A tryptophan in a loop of egg-white cystatin was the most distinctive residue of this site, offering a broad aromatic face to a 90-residue minibinder.

Target sequence: MSFGWGLALFCYLSLWDLARTSNVLYLEKPNSTTRPGFPRPMNTNDPGVRRAARFGVYRYNNSSNDIFLFKESCITKAMVQVVRGLKYMLNVEIGRTVCDKRGHSNLDSCDFQKKKKLQQMFRCYFEVWTVPWLQRVQVLLALCH

Starting binder: DDFDDFFDDDDDDDLSFEDLLMVFGKEMMKFEKKARKNGKVSGSDFVKALKKKLSDKQFKKFYKFIKYLMGEEYDSEEEGIMDFYEYMMQ

Folding the sequences together gives this model.
């Protein structure tokens, strides 16, 4: 409880702080100003789904204190919704890789840890909003446990 | 590998929906600029402009996905494209 509570609270507060202190002043706009469409299932192999999952992974790695980078291992569910762009709602399993977080590694070339004591997996829920014609991507929510 | 992969191996470009949506969104922004300057623009003009930017295969793929996302059947391609346009602007 205490570990899960602390992480969830800090993640929630960190998202709010990023929205207020970063140059991303429009984190709240997709949910407050538009009439959203209905969420629809999406193929987990869809290129847009895979790109959105990777952005969620980037968010996780940016806030993680782990020595190694994590990478998406499986997208288990994908939903998409039209909200002045596309909002992806993804269930993603992520695993620790052999790549050092402080290295200049491309995640695509990072293999998962093979030594059992170094292996770690988390189940994550990501919400990722994309506006392709504006070249904007925002990770609205990243919850991993 | 099966026989369907052989028929689908006509990769002339990345046919991702997000790439097609980028083309749509850029055209939409052009038409919104014209609408602010000249009043209204016609949906038929927008659809014609969009069809000039996309191949027939790309347009059919895009329109099929729009129908999926909107959950609607339309009497015409123009109706469906312009319904999606309104959703994307509001």
């Amino acid at each position: 409880m205490s570990f899960g509570w602390g992480l969830a609270l800090f993640c929630y507060l960190s998202l709010w702080d990023l929205a207020r202190t970063s140059n991303v002043l429009y984190l709240e706009k997709p949910n407050s100003t538009t009439r959203p469409g209905f969420p629809r299932p999406m193929n987990t192999n869809d290129p847009g789904v895979r790109r959105a999952a990777r952005f969620g992974v980037y968010r996780y790695n940016n806030s993680s204190n782990d020595i190694f980078l994590f990478k998406e291992s499986c997208i288990t569910k994908a939903m998409v919704q039209v909200v002045r762009g596309l909002k992806y709602m993804l269930n993603v399993e992520i695993g620790r890789t052999v790549c050092d977080k402080r290295g200049h590694s491309n995640l695509d070339s990072c293999d998962f840890q093979k030594k059992k004591k170094l292996q770690q997996m988390f189940r994550c829920y990501f919400e990722v909003w994309t506006v392709p014609w504006l070249q904007r991507v925002q990770v609205l929510l990243a919850l991993c446990h | 590998d099966d026989f369907d992969d052989f028929f689908d191996d006509d990769d002339d470009d990345d046919l991702s929906f997000e790439d097609l949506l980028m083309v749509f969104g850029k055209e939409m922004m052009k038409f919104e600029k014209k609408a602010r300057k000249n009043g209204k623009v016609s949906g038929s003009d927008f659809v014609k402009a969009l069809k000039k930017k996309l191949s027939d295969k790309q347009f059919k793929k895009f329109y099929k996905f729009i129908k999926y996302l909107m959950g609607e059947e339309y009497d015409s391609e123009e109706e469906g494209i312009m319904d999606f346009y309104e959703y994307m602007m509001q």

That tryptophan, W133, lay against binder L21, M28, M29 and M88. On the target's strands, V82 met binder L69 and F84, and L86 met binder F17 and L21. Binder E18 formed a salt bridge with target R51 and hydrogen bonds with target Y88 and T130, while binder Y68 held the target loop at R40 and P41.

All structures and shifts in binding here were computed, and none was checked by experiment. Each trial altered the best design so far, the incumbent, and was compared with it.

## Trial 1: Aromatics to histidine

M22K, K40N, F65H and Y87H together left computed binding about level. Binder K22 still leaned on target P132 and binder H65 on target M42, while loop position 40 had no lasting partner. Binder H87 stayed against target R35 and added a hydrogen bond to its backbone, and a shifted pose brought binder L69 onto target V80. The new side chains largely inherited the old contacts, which may explain the tie. The starting design remained the incumbent.

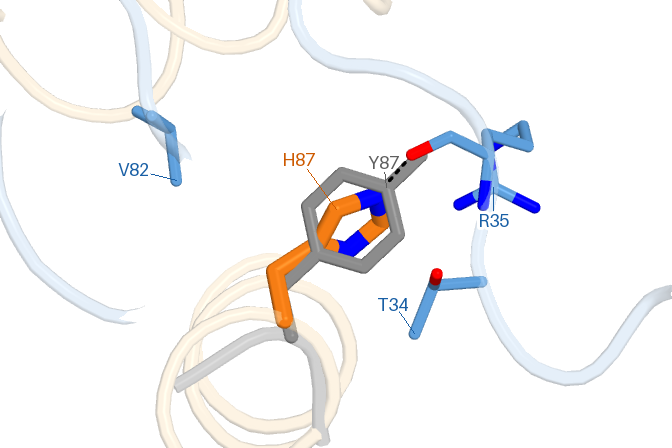
Y87H near target T34, R35 and V82, with the old binder overlaid on the new pose, the old side chain gray, the new one orange and target residues blue. Here and below, any dashes link polar atoms that lie close in one sampled model; the text counts only contacts that most of the models share.

## Trial 2: Positions 26, 69, 71 and 88

With K26F, L69I, G71W and M88E, predicted affinity was far lower, and the variant could not be placed reliably. Binder K26 and G71 had only grazed the target, whereas L69 had rested on target V82 and M88 on target R84, G85 and W133. Putting a charge where methionine had covered the tryptophan was a plausible cost, but no change was isolated, and all were dropped.

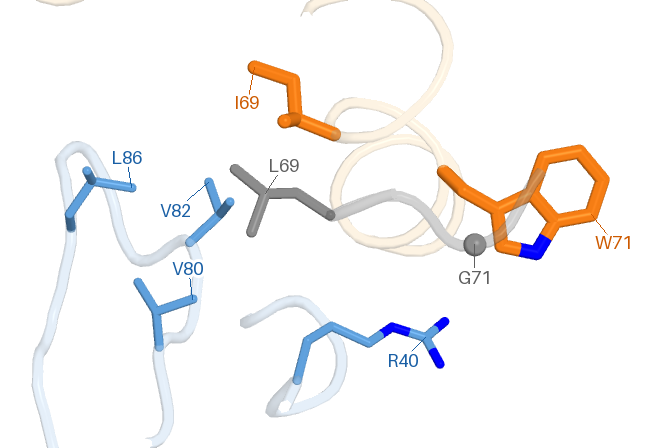
G71W and L69I, overlaid on the earlier pose, near target R40, V80, V82 and L86.

## Trial 3: Glutamine in helix 4

F65Q alone made little difference to predicted affinity. The binder's phenylalanine had rested on target M42, and glutamine found no steady partner, so that hydrophobic contact apparently contributed little. The incumbent kept F65.

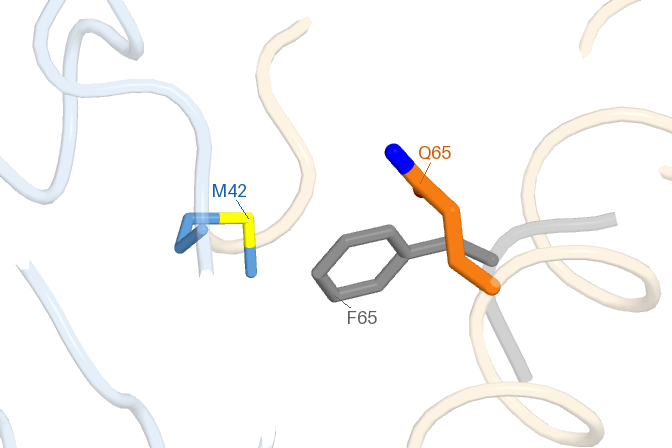
F65Q beside target M42.

## Trial 4: Positions 18, 22, 40 and 70

E18S, M22K, K40N and M70S sent computed binding down and were discarded. No dependable pose emerged. M22K and K40N had been tolerated in trial 1, and binder M70 had only brushed target R40. Suspicion therefore fell on serine, too short and uncharged to reproduce binder E18's bonds with target R51, Y88 and T130, though this combination could not establish the cause.

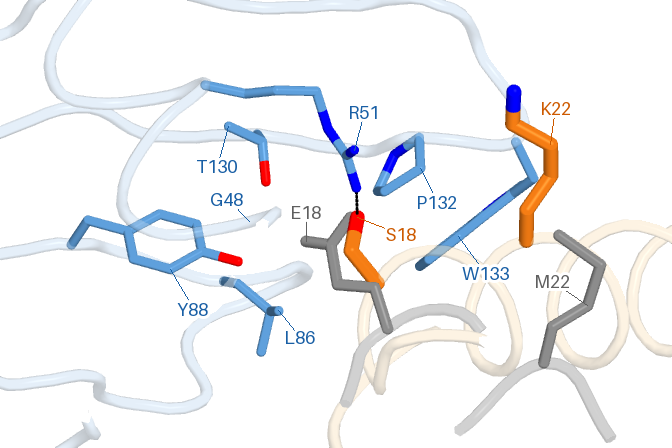
E18S and M22K near target R51, Y88, T130, P132 and W133.

## Trial 5: The N-terminal stretch and helix 2

After F6L, D8N, D12E and M22E, computed binding went up. Binder positions 6, 8 and 12 had no stable target contact before or after. In helix 2, E22 preserved methionine's contact with target P132, reached target W133 and hydrogen-bonded to target Q135. Glutamate's carbon stem can lie against rings while its tip accepts a hydrogen bond, making it the likeliest contributor, although it was not tested alone. All four changes entered the incumbent.

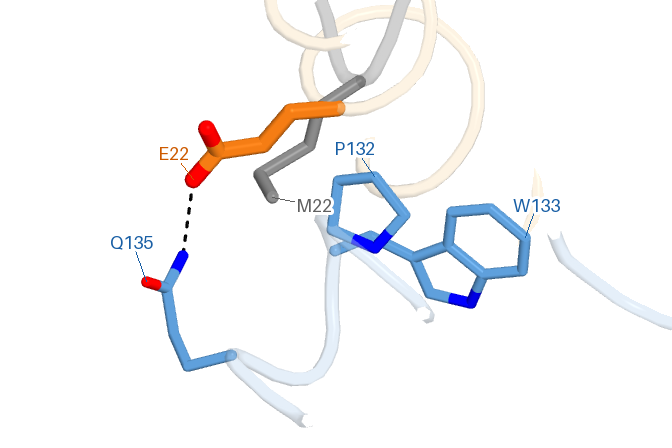
M22E with target P132, W133 and Q135.

## Trial 6: Positions 11, 18, 41 and 87

D11E, E18A, V41L and Y87H gave lower predicted affinity and were not kept. Binder loop positions 11 and 41 stayed out of the interface, but A18 lost glutamate's salt bridge and hydrogen bonds. In this incumbent, binder Y87 had hydrogen-bonded to the backbone of target R35, G37 and V82, whereas histidine merely rested on target T34 and P36.

The pose moved, separating binder E22 from target P132 and Q135. New packing elsewhere, including binder F3 on target P41, apparently did not make up for these losses.

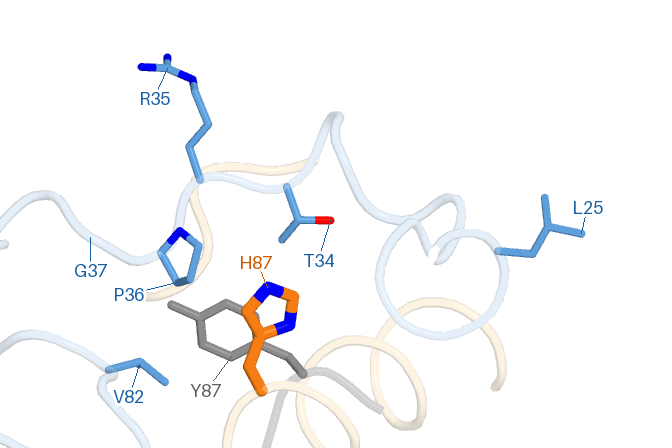
Y87H among target T34, R35, P36, G37 and V82.

## Trial 7: Helices 2 and 4

Pairing G25W with M70D drove computed binding down sharply, and the incumbent stood. Binder G25 had just skimmed target W133, and binder M70 target R35 and R40. A bulky ring may not have fitted where glycine sat, and aspartate tends to destabilize helices, but without a trustworthy pose neither explanation could be checked.

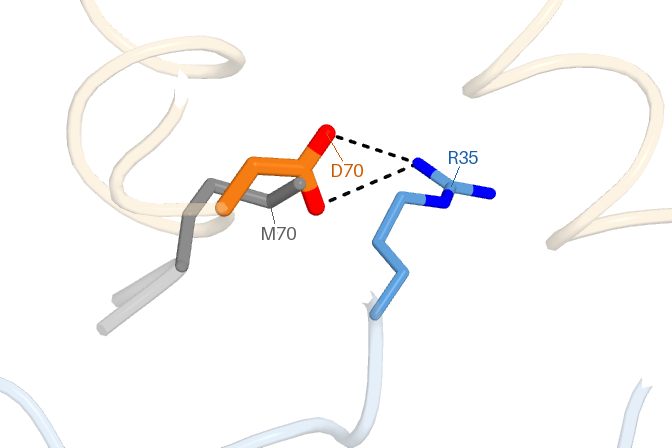
M70D near target R35.

## Trial 8: Positions 18, 25, 69 and 90

For E18Q, G25V, L69W and Q90W, predicted affinity was much lower, and none was retained. The variant had no credible placement. Glutamine removed the charge that binder E18 had paired with target R51, and valine added bulk near target W133. Tryptophans replaced binder L69, which had lain on target R40 and V82, and binder Q90, whose backbone had bonded to target R84. Crowding at binder position 25 was again a possible cause among several.

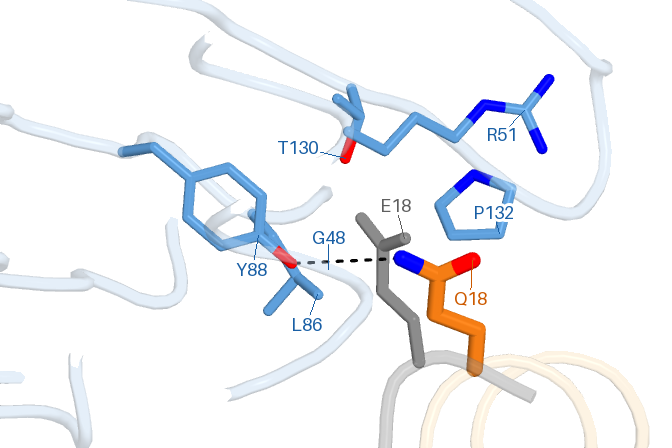
E18Q near target R51, Y88 and T130.

## Trial 9: A shorter acid

E18D by itself brought computed binding down, so glutamate stayed. Aspartate retained the salt bridge to target R51 and the hydrogen bond to target Y88, but lost target T130. The pose shifted, adding some packing by binder F3 and M29 while breaking the bonds from binder E22 to target Q135 and from binder Y87 to target V82's backbone. Holding the same partners with a shorter side chain may have pulled the binder out of register.

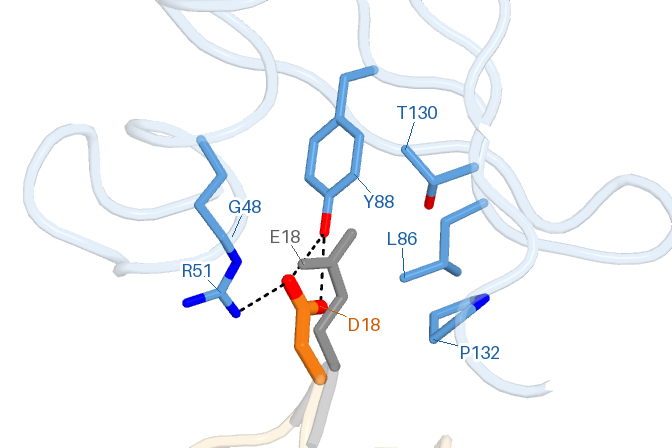
E18D with target R51, Y88 and T130.

## Trial 10: Helices 1 and 5

With F3Y and M88L, predicted affinity was higher. Binder F3 had lacked a steady partner, but tyrosine settled against target P41, M42 and N43 and hydrogen-bonded to the backbone of the latter two. Its hydroxyl plausibly suited a loop with backbone groups available. Binder L88 kept methionine's contact with target W133 and added target R84, while binder M29 regained the tryptophan. Either change could have supplied the gain, and both were carried forward.

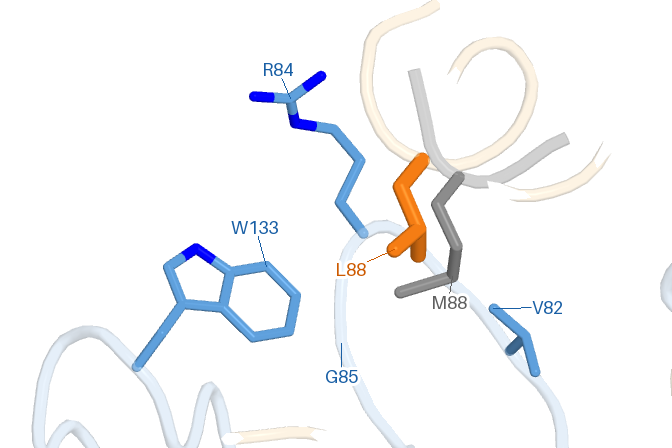
M88L beside target V82, R84, G85 and W133.

## Trial 11: Smaller side chains

E18A with F84L left computed binding essentially unchanged, and the incumbent stayed. Binder A18 gave up the bonds to target R51, Y88 and T130, and binder L84 scarcely reached target V82, where phenylalanine had packed. The contacts did not explain why this cost so little. E18's polar network was evidently dispensable in this setting, a caution against blaming trials 4 and 6 on that position alone.

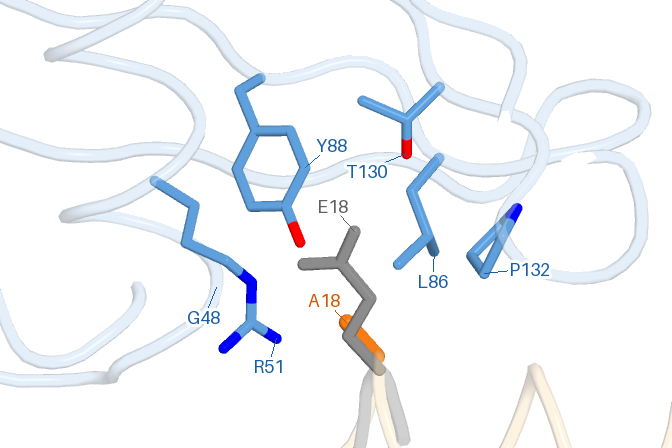
E18A near target G48, R51, L86, Y88 and P132.

## Trial 12: Positions 19, 22, 70 and 88

D19E, E22M, M70S and L88M made predicted affinity far lower and were rejected. Despite keeping its charge, binder E19 lost the salt bridge D19 had made with target R51. Binder M22 still touched target P132 but no longer bonded to Q135. Binder S70 only grazed target R40, and binder M88 kept target W133 while trading R84 for V82 and G85.

The pose also moved, breaking hydrogen bonds from binder Y87 to target V82 and from binder Q90 to target R84. These scattered polar losses probably added up.

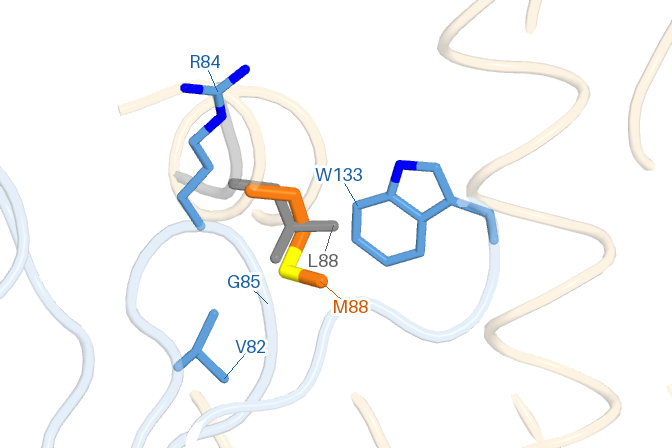
L88M near target V82, R84, G85 and W133, with the old binder overlaid on the new pose.

## Trial 13: Along helix 4

Under Y68D and M70V, computed binding went down steeply, and neither was kept. Binder Y68 had lain along target R40, bonded to it through its own backbone, and hydrogen-bonded to target P41's backbone. Aspartate hardly reached the arginine despite its opposite charge, and binder F7 also lost target M42. Since binder position 70 was peripheral before and after, losing tyrosine's ring and reach seemed the main cause.

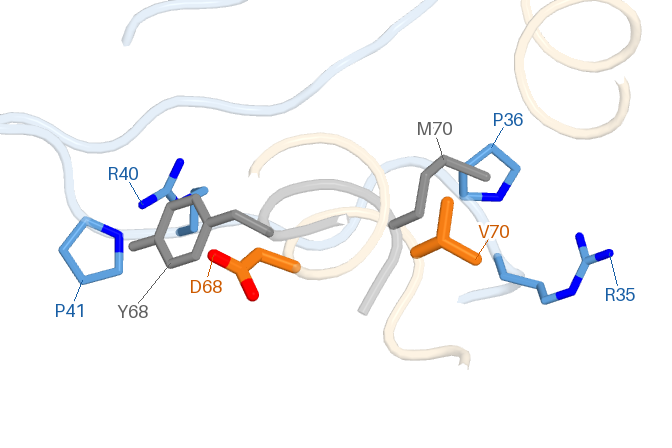
Y68D and M70V near target R35, P36, R40 and P41.

## Trial 14: Positions 1, 7, 18 and 25

The combination of D1F, F7Y, E18P and G25M had much lower predicted affinity and was set aside, with no reliable pose to inspect. Binder D1 had been outside the interface, and binder F7 had rested on target M42 and N43. Proline could have distorted helix 2 as well as removing E18's bonds, and methionine again put bulk where glycine had approached target W133.

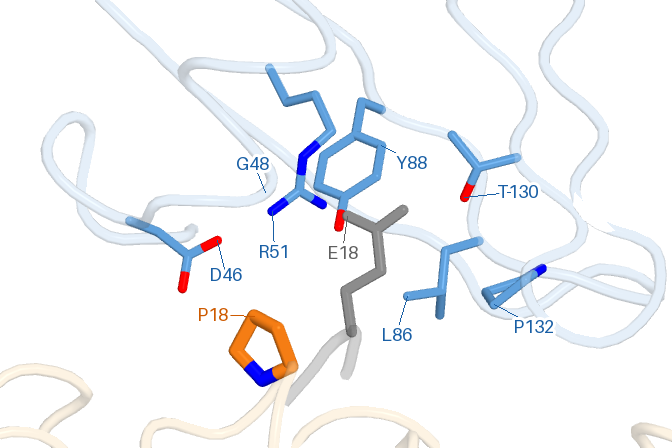
E18P near target D46, G48, R51, Y88 and T130.

## Trial 15: Helices 1 and 2

Y3D and F17M took computed binding down, so both aromatics stayed. Binder D3 lost all of tyrosine's contacts with target P41, M42 and N43, and binder M17 did not hold target L86 as phenylalanine had. Binder L69 also slipped off target R40. This fitted a useful role for one or both rings, though their shares could not be separated.

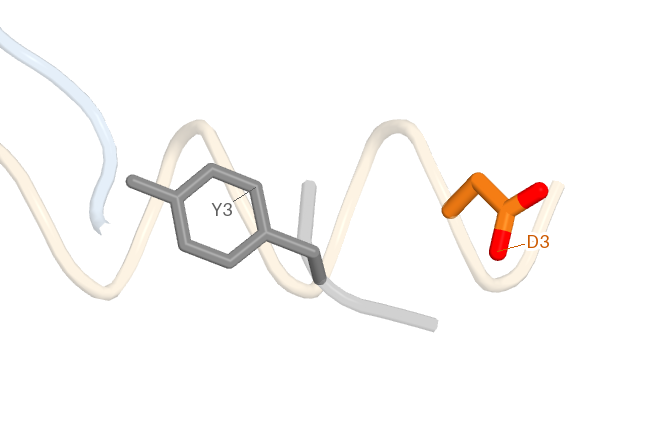
Y3D, with the old binder overlaid on the new pose and no target residue near enough to draw.

## Trial 16: Leucine to phenylalanine

On its own, L69F gave higher predicted affinity and joined the incumbent. From helix 4, leucine had touched target R40 and V82. Phenylalanine kept both and extended to target M42 and V80, while binder F17 gained target V82. The broader, flat ring probably filled the hydrophobic surface between the target's loop and strand more completely.

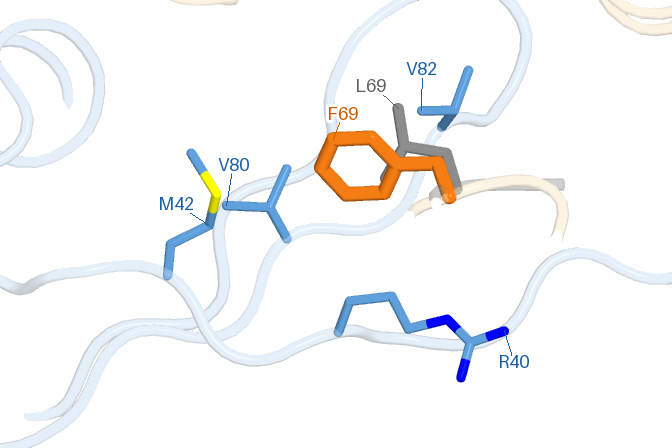
L69F against target R40, M42, V80 and V82.

## Trial 17: A loop tyrosine

With E72Y, predicted affinity stayed about the same, and the change was not adopted. Neither side chain engaged the target steadily from this binder loop. Binder F65 picked up target M42, a contact that had also seemed unimportant in trial 3.

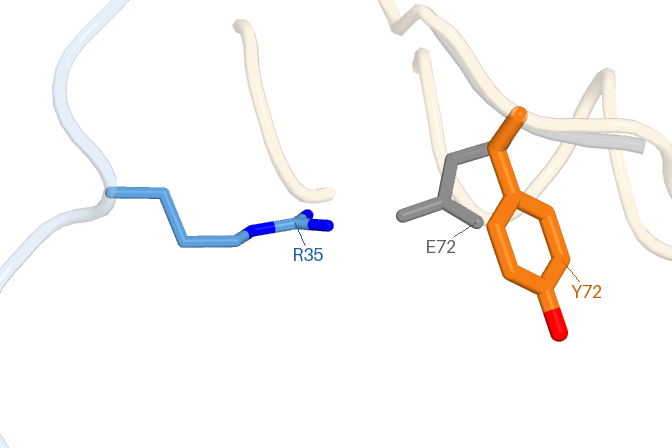
E72Y near target R35.

## The final design and the target's preferences

The best design came from trial 16 and carried F3Y, F6L, D8N, D12E, M22E, L69F and M88L. Its predicted affinity was far higher than the starting binder's, and its interface was modelled with confidence.

Final binder: DDYDDLFNDDDEDDLSFEDLLEVFGKEMMKFEKKARKNGKVSGSDFVKALKKKLSDKQFKKFYKFIKYFMGEEYDSEEEGIMDFYEYLMQ

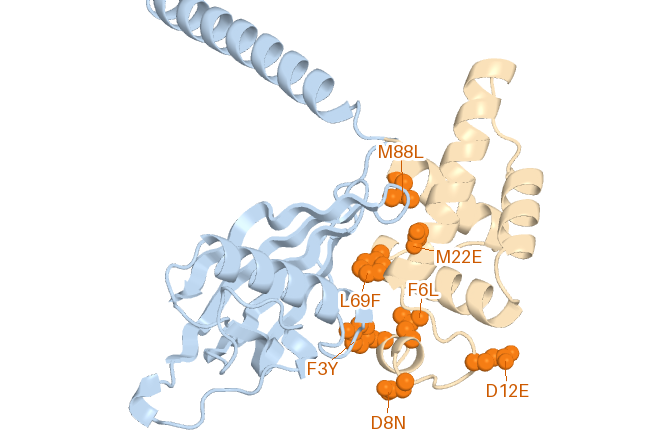
The whole final complex, with the target pale blue, the binder pale orange and side chains that differ from the start as orange spheres.

The predictions favored hydrophobic cover over the target's strands and tryptophan. Binder F69, the only gain traced to a single change, joined F17, F84 and Y87 around target V82, while binder L21, M28, M29 and L88 surrounded target W133. Along the target's backbone they favored tyrosines, which can both pack and hydrogen-bond: binder Y3 at target M42 and N43, Y68 at target P41, and Y87 at target G37 and V82. That evidence came from combined changes, and histidine at 87 was tolerated early on.

In helix 2, the favored design used acids, with D19 pairing with target R51 and E22 bonding to target Q135. At binder position 18, glutamate was preferred to aspartate, although alanine was tolerated once and E18's salt bridge was absent from the final model. Binder positions 65 and 72 were indifferent to the replacements tried.

The predictions argued against shortening binder E18 to aspartate, trading Y3 or Y68 for a small acid, and enlarging G25 beside target W133. Every variant with a larger residue at 25 had far lower computed binding, though each also carried other changes.